# Mutating an antibody Fv against Enterovibrio acetolactate synthase

The starting design is an antibody Fv that rests both variable domains, VH and VL, against a patch of helix, strand and loop on acetolactate synthase from Enterovibrio. All structures and changes in binding described here are predicted, not measured.

Target: MSQSHTLLINADDKPELLERLLRIVRHRGFRLTSLDMHHSDNGNAVEITLAVQSDRPVSNLQTQLDKLWDVSRVRLLPQEQQ

Starting design: VH: EVQLQESGPSLVKPSQTLSLTCSVTGDSVSSQKWSWIRKFPGNKLEYMGYISTLGKTHYHPSLKSRISITRDTSKNQYYLQLNSVTTEDTATYYCASWSLDVWGAGTTVTVSS VL: DIVLTQSPATLSVTPGDSVSLSCRASQSVSSGFHWYQQKSHESPRLLIKYVSRSASGIPSRFSGSGSGTDFTLSINSVETEDFGMYFCQQRESSTPTFGGGTKLEIK

The predicted pose of the binder on its target:
């Protein structure tokens, strides 16, 4: 039962942030399906939209991303209904 | 914009529990990580700990046996409890955002008989 | 814990002088290094983040540099509103630590 999830992540604009984030995604068994990153707050912060698929609960990923020092928020976006 | 304000007693007796409140406006208390920091007489700053967006906590190792950080999403507040205080806990206590770019005004707590 | 040692403890200057404040770490710090200003009766204010990046609204006369264990905050042409305490901070690990501070005072 693989399911798709979309996470919105707010963090400090730090060069190694994205590499560390993606390493956690793969280590926790989530397949990345899309990634979008934009600067915010006058370029001092980033907002990352992360789409992933896995058989594992998304809460495992949320918890691990929430532990990162550079990350201020991790939100699970509502799934689109159709 | 985010604003933070500490409140609580200014005097606490030794061996009692210090309890402080941080009121958050301009953001939800559950939408990011929030910190407690204190400044001792003599200008030494100590990072005490944080509460995460998921309600998980991380504490300075020296305080782990005595500290508790909690939150109340309905009041949009988060809290510090420090048990078994001594005069060495006399400090100005600050709440702050995770990135430490937004700080409360601070509240001075004296621990004295 | 990473110990941060700031020097000098006090720096007396005349407005218009350019100064440098030093912070030395007990072990190497890559990018999680920050500077704060605290004036009398105010809360700390973030000046420089990630070694050299200015925080929002910080005047250009403030700049940061350094690597490894040695970090510097520079103030070009000190203004009267700059007097106060300056703290370095690392948050490379899960336990952030601060330096002991440098007091910038009028000569």
């Amino acid at each position: 039962m693989s399911q798709s999830h979309t996470l919105l992540i707010n963090a400090d604009d730090k060069p190694e942030l994205l590499e560390r984030l993606l390493r956690i995604v793969r280590h926790r068994g989530f397949r990345l399906t899309s990634l979008d990153m934009h600067h915010s707050d006058n370029g001092n912060a980033v907002e990352i939209t992360l789409a992933v698929q896995s058989d594992r609960p998304v809460s495992n990923l949320q918890t691990q991303l929430d532990k990162l020092w550079d990350v201020s928020r991790v939100r699970l976006l509502p799934q689109e209904q159709q | 914009e985010v604003q933070l304000q500490e409140s609580g007693p200014s005097l606490v007796k030794p061996s009692q529990t210090l309890s402080l409140t941080c009121s958050v406006t301009g953001d939800s208390v559950s939408s990011q990580k929030w910190s407690w920091i204190r400044k001792f007489p003599g200008n030494k700053l100590e990072y005490m700990g944080y509460i995460s967006t998921l309600g998980k906590t991380h504490y300075h190792p020296s305080l782990k046996s005595r500290i508790s950080i909690t939150r109340d999403t309905s009041k949009n507040q988060y809290y510090l409890q420090l048990n078994s205080v001594t005069t060495e806990d006399t400090a100005t206590y600050y709440c702050a955002s995770w990135s430490l770019d937004v700080w409360g005004a601070g509240t001075t707590v004296t621990v004295s008989s | 814990d990473i110990v941060l040692t700031q020097s000098p403890a006090t720096l007396s200057v005349t407005p218009g002088d350019s100064v440098s404040l030093s912070c030395r770490a007990s072990q190497s710090v890559s990018s999680g290094f920050h500077w704060y200003q605290q004036k009398s009766h105010e809360s700390p204010r973030l000046l420089i983040k990630y070694v050299s990046r200015s925080a929002s609204g910080i005047p250009s006369r403030f700049s940061g540099s350094g690597s490894g264990t040695d970090f510097t905050l520079s103030i070009n042409s000190v203004e009267t509103e700059d007097f106060g305490m300056y703290f370095c901070q690392q948050r490379e690990s899960s336990t952030p630590t601060f330096g002991g501070g440098t007091k910038l005072e009028i000569k």

Binder residues carry a VH or VL label and are numbered sequentially along each chain; unlabelled residues belong to the target.

At the start, VH Lys33 hydrogen-bonds to the backbone of Asp66, Leu68 and Val71, while VH Ser52 and VH Thr53 bond to Asp66. Both domains press against Trp69, and VL also reaches Asp12, Asp13 and Lys14. Each trial is compared with the parent sequence, the best design so far.

## Trial 1: VH Ser99 to Thr, VL Ser31 to Glu

How do these mutations affect recognition of the target?

Result: Predicted recognition suffers. In the parent, VH Ser99 grazes Asp12 and VL Ser31 hydrogen-bonds to Lys14. The variant cannot be placed reliably on the target, so its contacts offer no explanation.

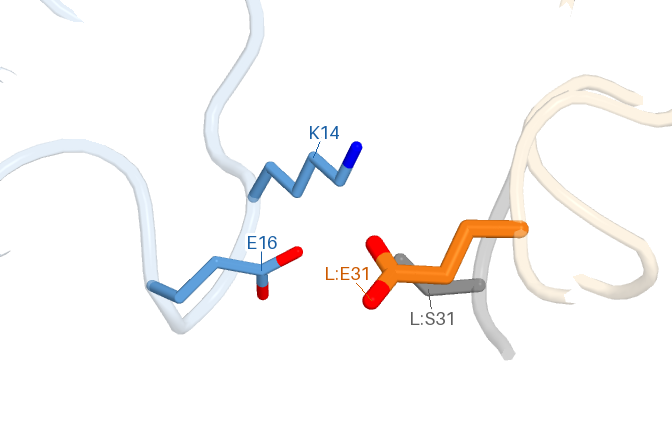
VL Ser31 to Glu near Lys14 and Glu16, with the old side chain gray, the new one orange and target residues blue. The close-ups each come from a single predicted structure, whose polar contacts are dashed; the text counts only contacts that most of the models share.

## Trial 2: VH His58 to Asn, VH Trp98 to Gly, VL Arg91 to Ser

Would these mutations help or hurt the interaction?

Result: They are predicted to help, and all three are carried forward. VH Gly98 gives up the tryptophan's packing and hydrogen bond with Trp69. VL Ser91 still touches Trp69 but lacks the arginine's salt bridge to Asp12. VH position 58 makes no lasting contact either way.

The binder shifts, losing some contacts with Ser72 and Arg73 while bringing VH Leu100 and VL Gln89 against Trp69. Removing bulk may let that ring settle between the domains, though no single mutation can be credited.

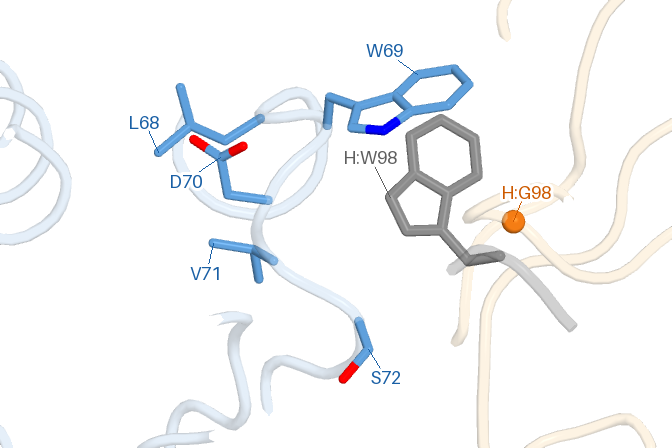
VH Trp98 to Gly beside the target stretch from Leu68 to Ser72.

## Trial 3: VH Leu54 to Pro, VL Arg53 to Phe

Does this pair make the binder stickier?

Result: No, it is modelled as less sticky. VH Pro54 keeps the leucine's contact with Asp66 but loses Gln62. VL Phe53 cannot supply the arginine's hydrogen bonds to the backbone of Asp13 and Asn44. New salt bridges elsewhere apparently do not compensate.

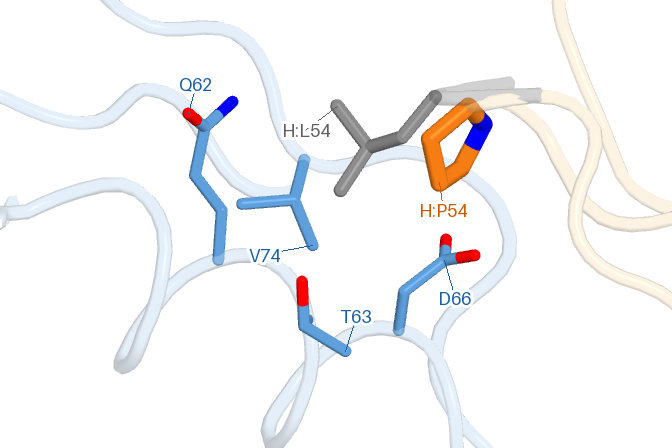
VH Leu54 to Pro near Gln62, Thr63 and Asp66.

## Trial 4: VL Ser91 to Ala

What does removing this hydroxyl do to recognition?

Result: Computed recognition suffers. Both side chains lie against Trp69, and elsewhere VH Thr53 loses its contact with Arg73. The contacts do not clearly explain the preference for serine.

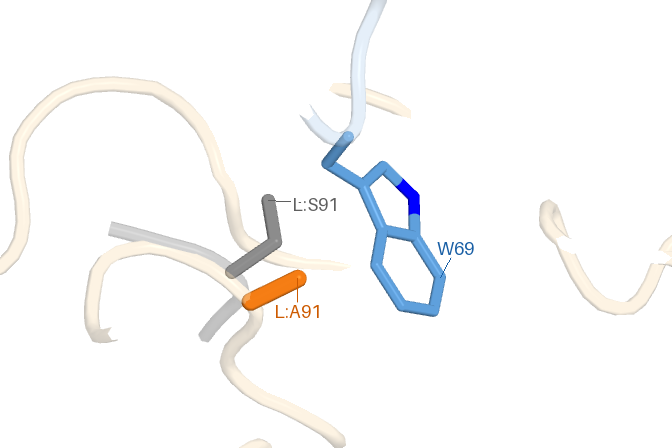
VL Ser91 to Ala beside Trp69.

## Trial 5: VH Thr53 to Arg, VL Ser31 to Gly

Would these changes help or hurt?

Result: They hurt predicted binding badly, and no dependable pose emerges. VH Thr53 lies against Arg73 in the parent, so arginine could bring crowding and charge repulsion. Glycine removes the hydroxyl of VL Ser31, a residue that bonds to Lys14 and Glu16.

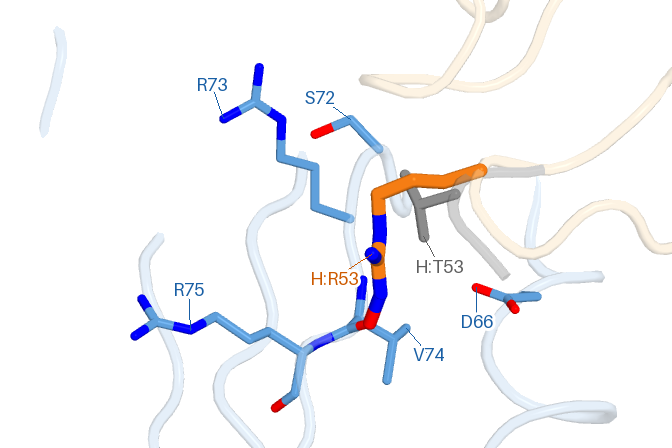
VH Thr53 to Arg near Asp66, Arg73 and Arg75.

## Trial 6: VH Thr53 to Leu

Does leucine here make the binder stickier?

Result: No, less sticky in the prediction. Packing moves from Arg73 to Val74 and the residue's backbone bonds to Asp66, while VL Ser31 loses its bond to Lys14. A larger, purely hydrophobic side chain may suit these charged surroundings poorly.

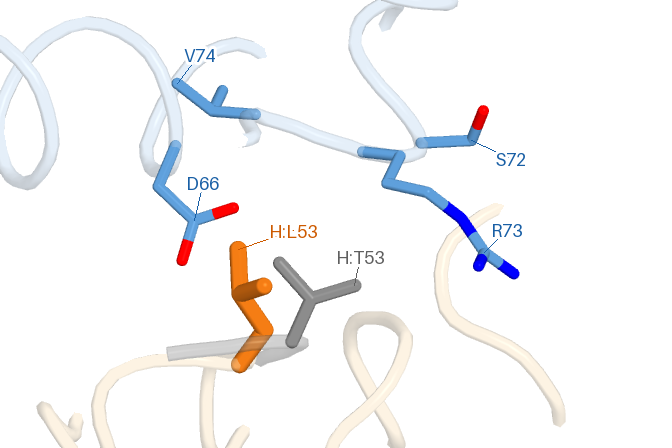
VH Thr53 to Leu near Asp66, Arg73 and Val74.

## Trial 7: VL Ser91 to Pro, VL Pro96 to Phe

How does recognition respond to this pair?

Result: It is predicted to suffer. Both positions still touch Trp69. Some contacts appear elsewhere, but VH Leu54 loses Asp66 and VL Ser31 loses Lys14. Reshaping the pocket around the tryptophan may disturb the wider fit.

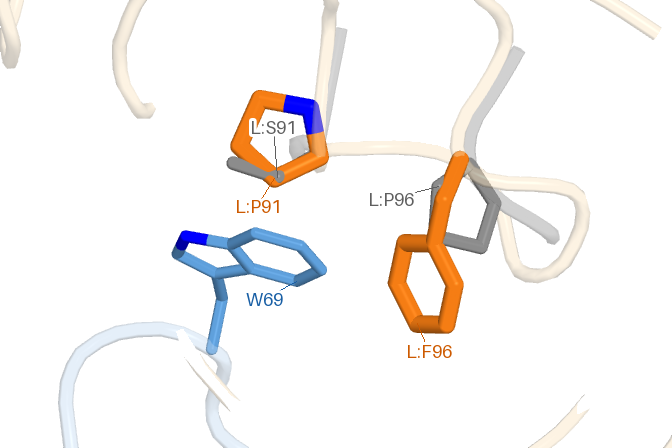
VL Ser91 to Pro and VL Pro96 to Phe around Trp69.

## Trial 8: VH Leu100 to Lys, VL Pro96 to Leu

Would the interaction be helped or hurt?

Result: Hurt, by the prediction, and the binder's placement becomes uncertain. Both original residues offer Trp69 a nonpolar surface. Lysine may put a charge where burying it is costly, although its effect cannot be separated from the leucine's.

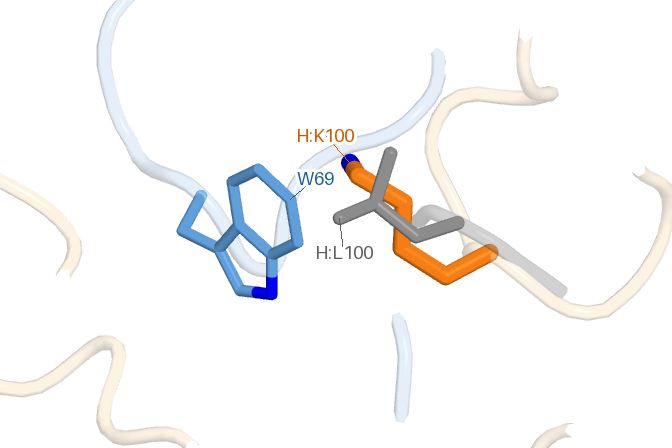
VH Leu100 to Lys beside Trp69.

## Trial 9: VH Ser52 to Lys, VL Ser31 to Tyr

Is the binder stickier with these larger side chains?

Result: No, it is expected to be far less sticky, and it has no reliable pose. In the parent, VH Ser52 hydrogen-bonds to Asp66, and VL Ser31 to Lys14 and Glu16. Lysine complements aspartate in charge, but a site that fits serine may lack room for it.

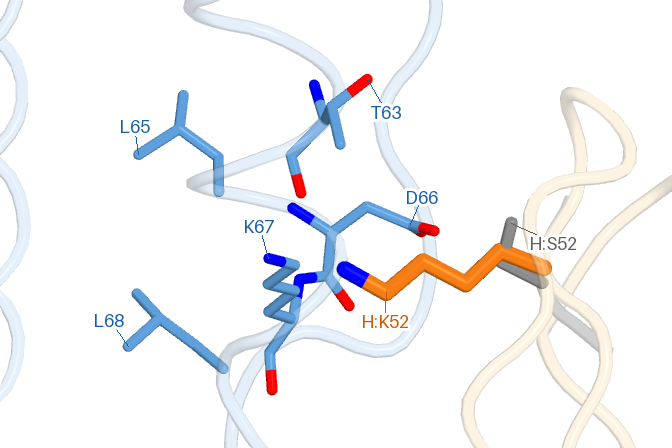
VH Ser52 to Lys, overlaid on the parent's pose, near Asp66 and Lys67.

## Trial 10: VH Thr53 to Ser

What does dropping a methyl group do to recognition?

Result: Predicted recognition improves, and serine enters the parent sequence. It rests against Arg73 as threonine does. Elsewhere, VH Lys33 loses contact with Asp66 and VL Ser31 its bond to Lys14, so the contacts do not explain the gain.

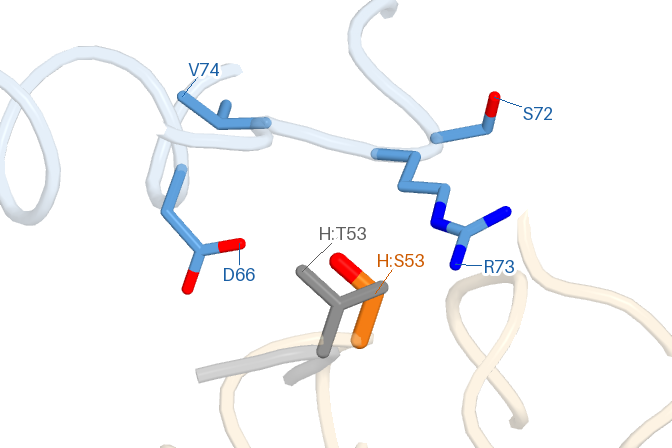
VH Thr53 to Ser near Asp66 and Arg73.

## Trial 11: VH Ser31 to Asn, VH Leu54 to His

Would these two mutations help or hurt?

Result: They help modelled binding, and both are kept. VH position 31 only brushes Ser72 and Arg73, before and after. VH His54 preserves the packing against Gln62 and Asp66 and adds a hydrogen bond to Asp66, which leucine's side chain cannot make. VH Lys33 and VH Tyr50 also gain bonds to that residue's backbone. Histidine looks the likelier contributor, but it is not tested alone.

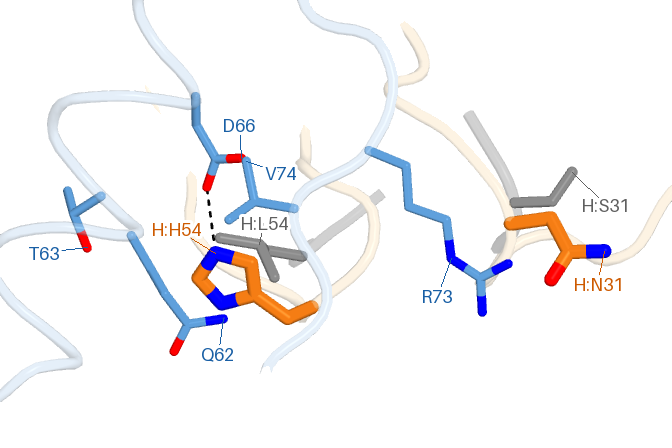
VH Leu54 to His and VH Ser31 to Asn, with Gln62, Asp66 and Arg73.

## Trial 12: VH Asn31 to Thr, VH Ser52 to Asp

Do these changes make the binder stickier?

Result: No, it is predicted to be much less sticky. VH Thr31 gains packing against Arg73, but VH Asp52 replaces a hydrogen bond to Asp66 with a neighbouring negative charge. VH Tyr50 also loses its hold on Asp66. Repulsion between the carboxylates is a plausible cause.

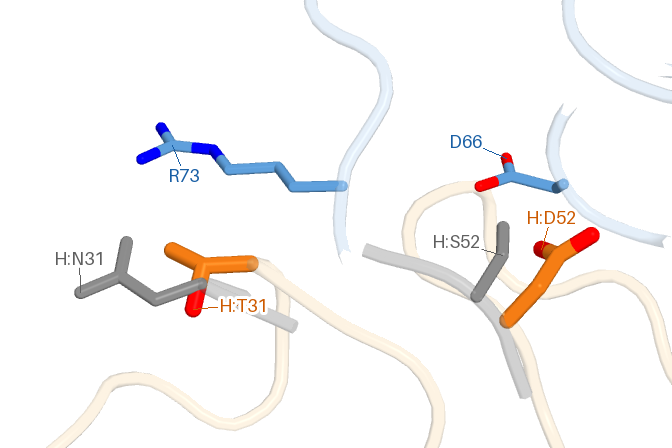
VH Ser52 to Asp and VH Asn31 to Thr, with Asp66 and Arg73.

## Trial 13: VH Ser53 to Asn, VL Ser30 to Glu

What is the effect of this pair on recognition?

Result: Computed recognition improves, and both join the parent sequence. VH Asn53 stays against Arg73 and also reaches Val74, packing against it and hydrogen-bonding to its backbone. VL Glu30 trades a hydrogen bond to Glu16 for a salt bridge with Arg20. Together, the gains seem to outweigh placing glutamate against the like charge of Glu16.

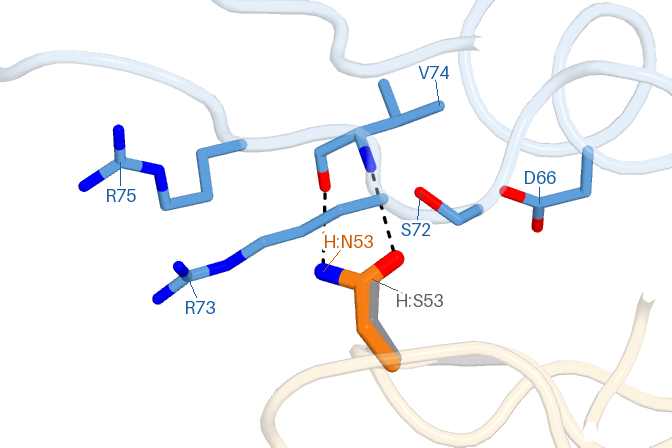
VH Ser53 to Asn near Arg73 and Val74.

## Trial 14: VH Lys56 to Leu

Would leucine here help or hurt?

Result: It is expected to hurt. Lysine only skims Thr63 and Asp66, whereas leucine settles against Thr63 and VH His54 loses its packing against Asp66. The lysine's charge may be useful near that aspartate even without close contact.

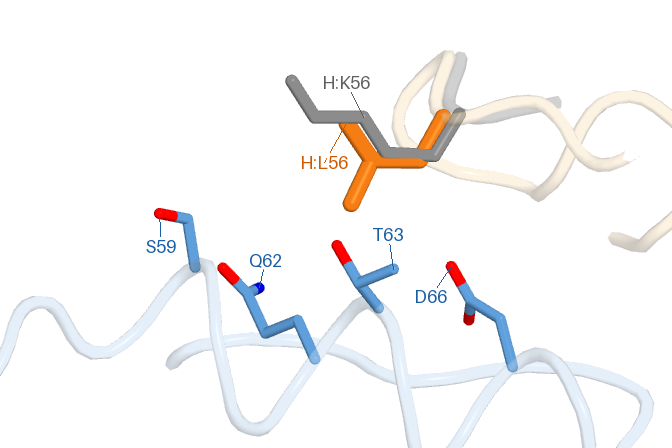
VH Lys56 to Leu near Thr63 and Asp66.

## Trial 15: VH Lys33 to Met, VL Ser31 to Phe

Do these hydrophobic replacements make the binder stickier?

Result: No, it is computed to be far less sticky, with no trustworthy placement. Methionine lacks the amino group that VH Lys33 offers to the backbone of Asp66, Leu68 and Val71. Phenylalanine removes the hydroxyl with which VL Ser31 bonds to Glu16. Either loss could matter.

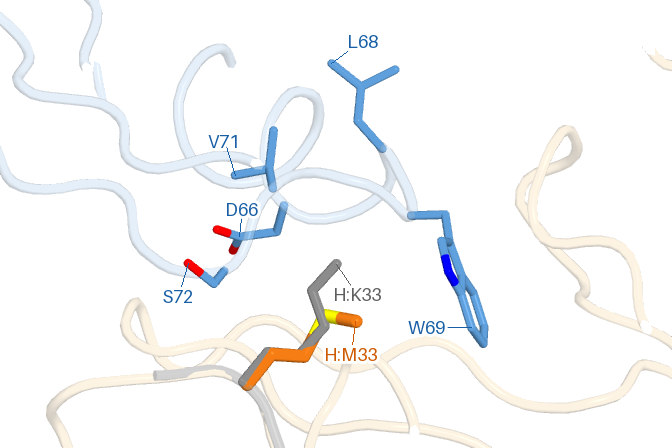
VH Lys33 to Met, overlaid on the parent's pose, near Asp66, Leu68 and Val71.

## Trial 16: VL Arg53 to Asn, VL Ser91 to Ile, VL Pro96 to Phe

How does recognition fare with these three mutations?

Result: Predicted recognition suffers greatly, and the pose is unresolved. In the parent, VL Arg53 bonds to the Asp13 backbone and lies against Asn44, a reach that asparagine may not match. The other two mutations add bulk at positions touching Trp69 and could crowd it.

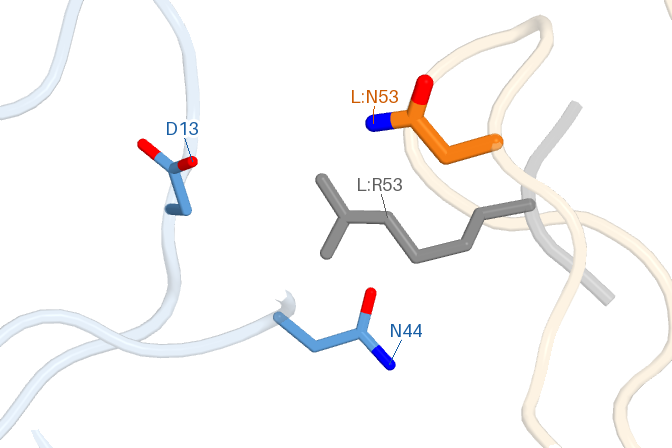
VL Arg53 to Asn near Asp13 and Asn44.

## The final design

The best design comes from trial 13, and its predicted binding is far better than the start's, with a confidently modelled interface. It carries VH Asn31, VH Asn53, VH His54, VH Asn58, VH Gly98, VL Glu30 and VL Ser91.

Final sequence: VH: EVQLQESGPSLVKPSQTLSLTCSVTGDSVSNQKWSWIRKFPGNKLEYMGYISNHGKTNYHPSLKSRISITRDTSKNQYYLQLNSVTTEDTATYYCASGSLDVWGAGTTVTVSS VL: DIVLTQSPATLSVTPGDSVSLSCRASQSVESGFHWYQQKSHESPRLLIKYVSRSASGIPSRFSGSGSGTDFTLSINSVETEDFGMYFCQQSESSTPTFGGGTKLEIK

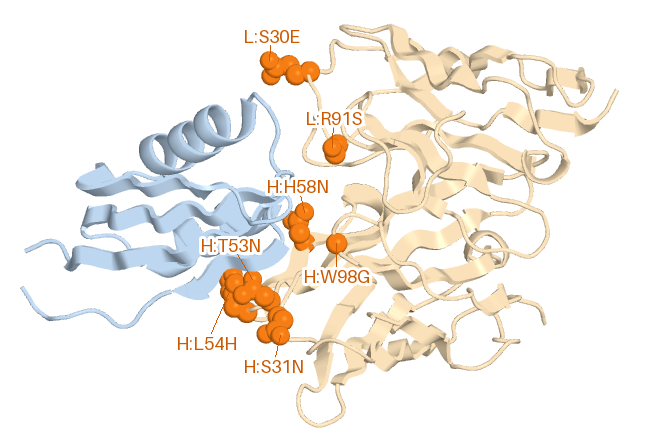
The final complex, with the target pale blue, the binder pale orange and side chains that differ from the start as orange spheres.

## What this target wants

The predictions favor a roomy, uncharged pocket for Trp69, lined by VH Tyr47, VH Leu100, VL Gln89, VL Ser91 and VL Pro96, with glycine at VH position 98. Around Asp66 they favor hydrogen-bond donors: VH Lys33, VH Tyr50, VH Ser52 and VH His54, with VH Lys56 nearby. VH position 53 does best with a compact polar side chain beside Arg73 and Val74.

Across the rest of the site, the favored design pairs VL Glu30 with Arg20, and keeps hydrogen bonds from VL Ser31 to Glu16, VL Tyr50 to Asp12 and Asp70, and VL Arg53 to the Asp13 backbone.

The predictions argue against adding bulk or charge around Trp69, placing an acid beside Asp66, or swapping hydrogen-bonding side chains for hydrophobic ones. Much of this rests on combined mutations, since only VH positions 53 and 56 and VL position 91 are tested alone.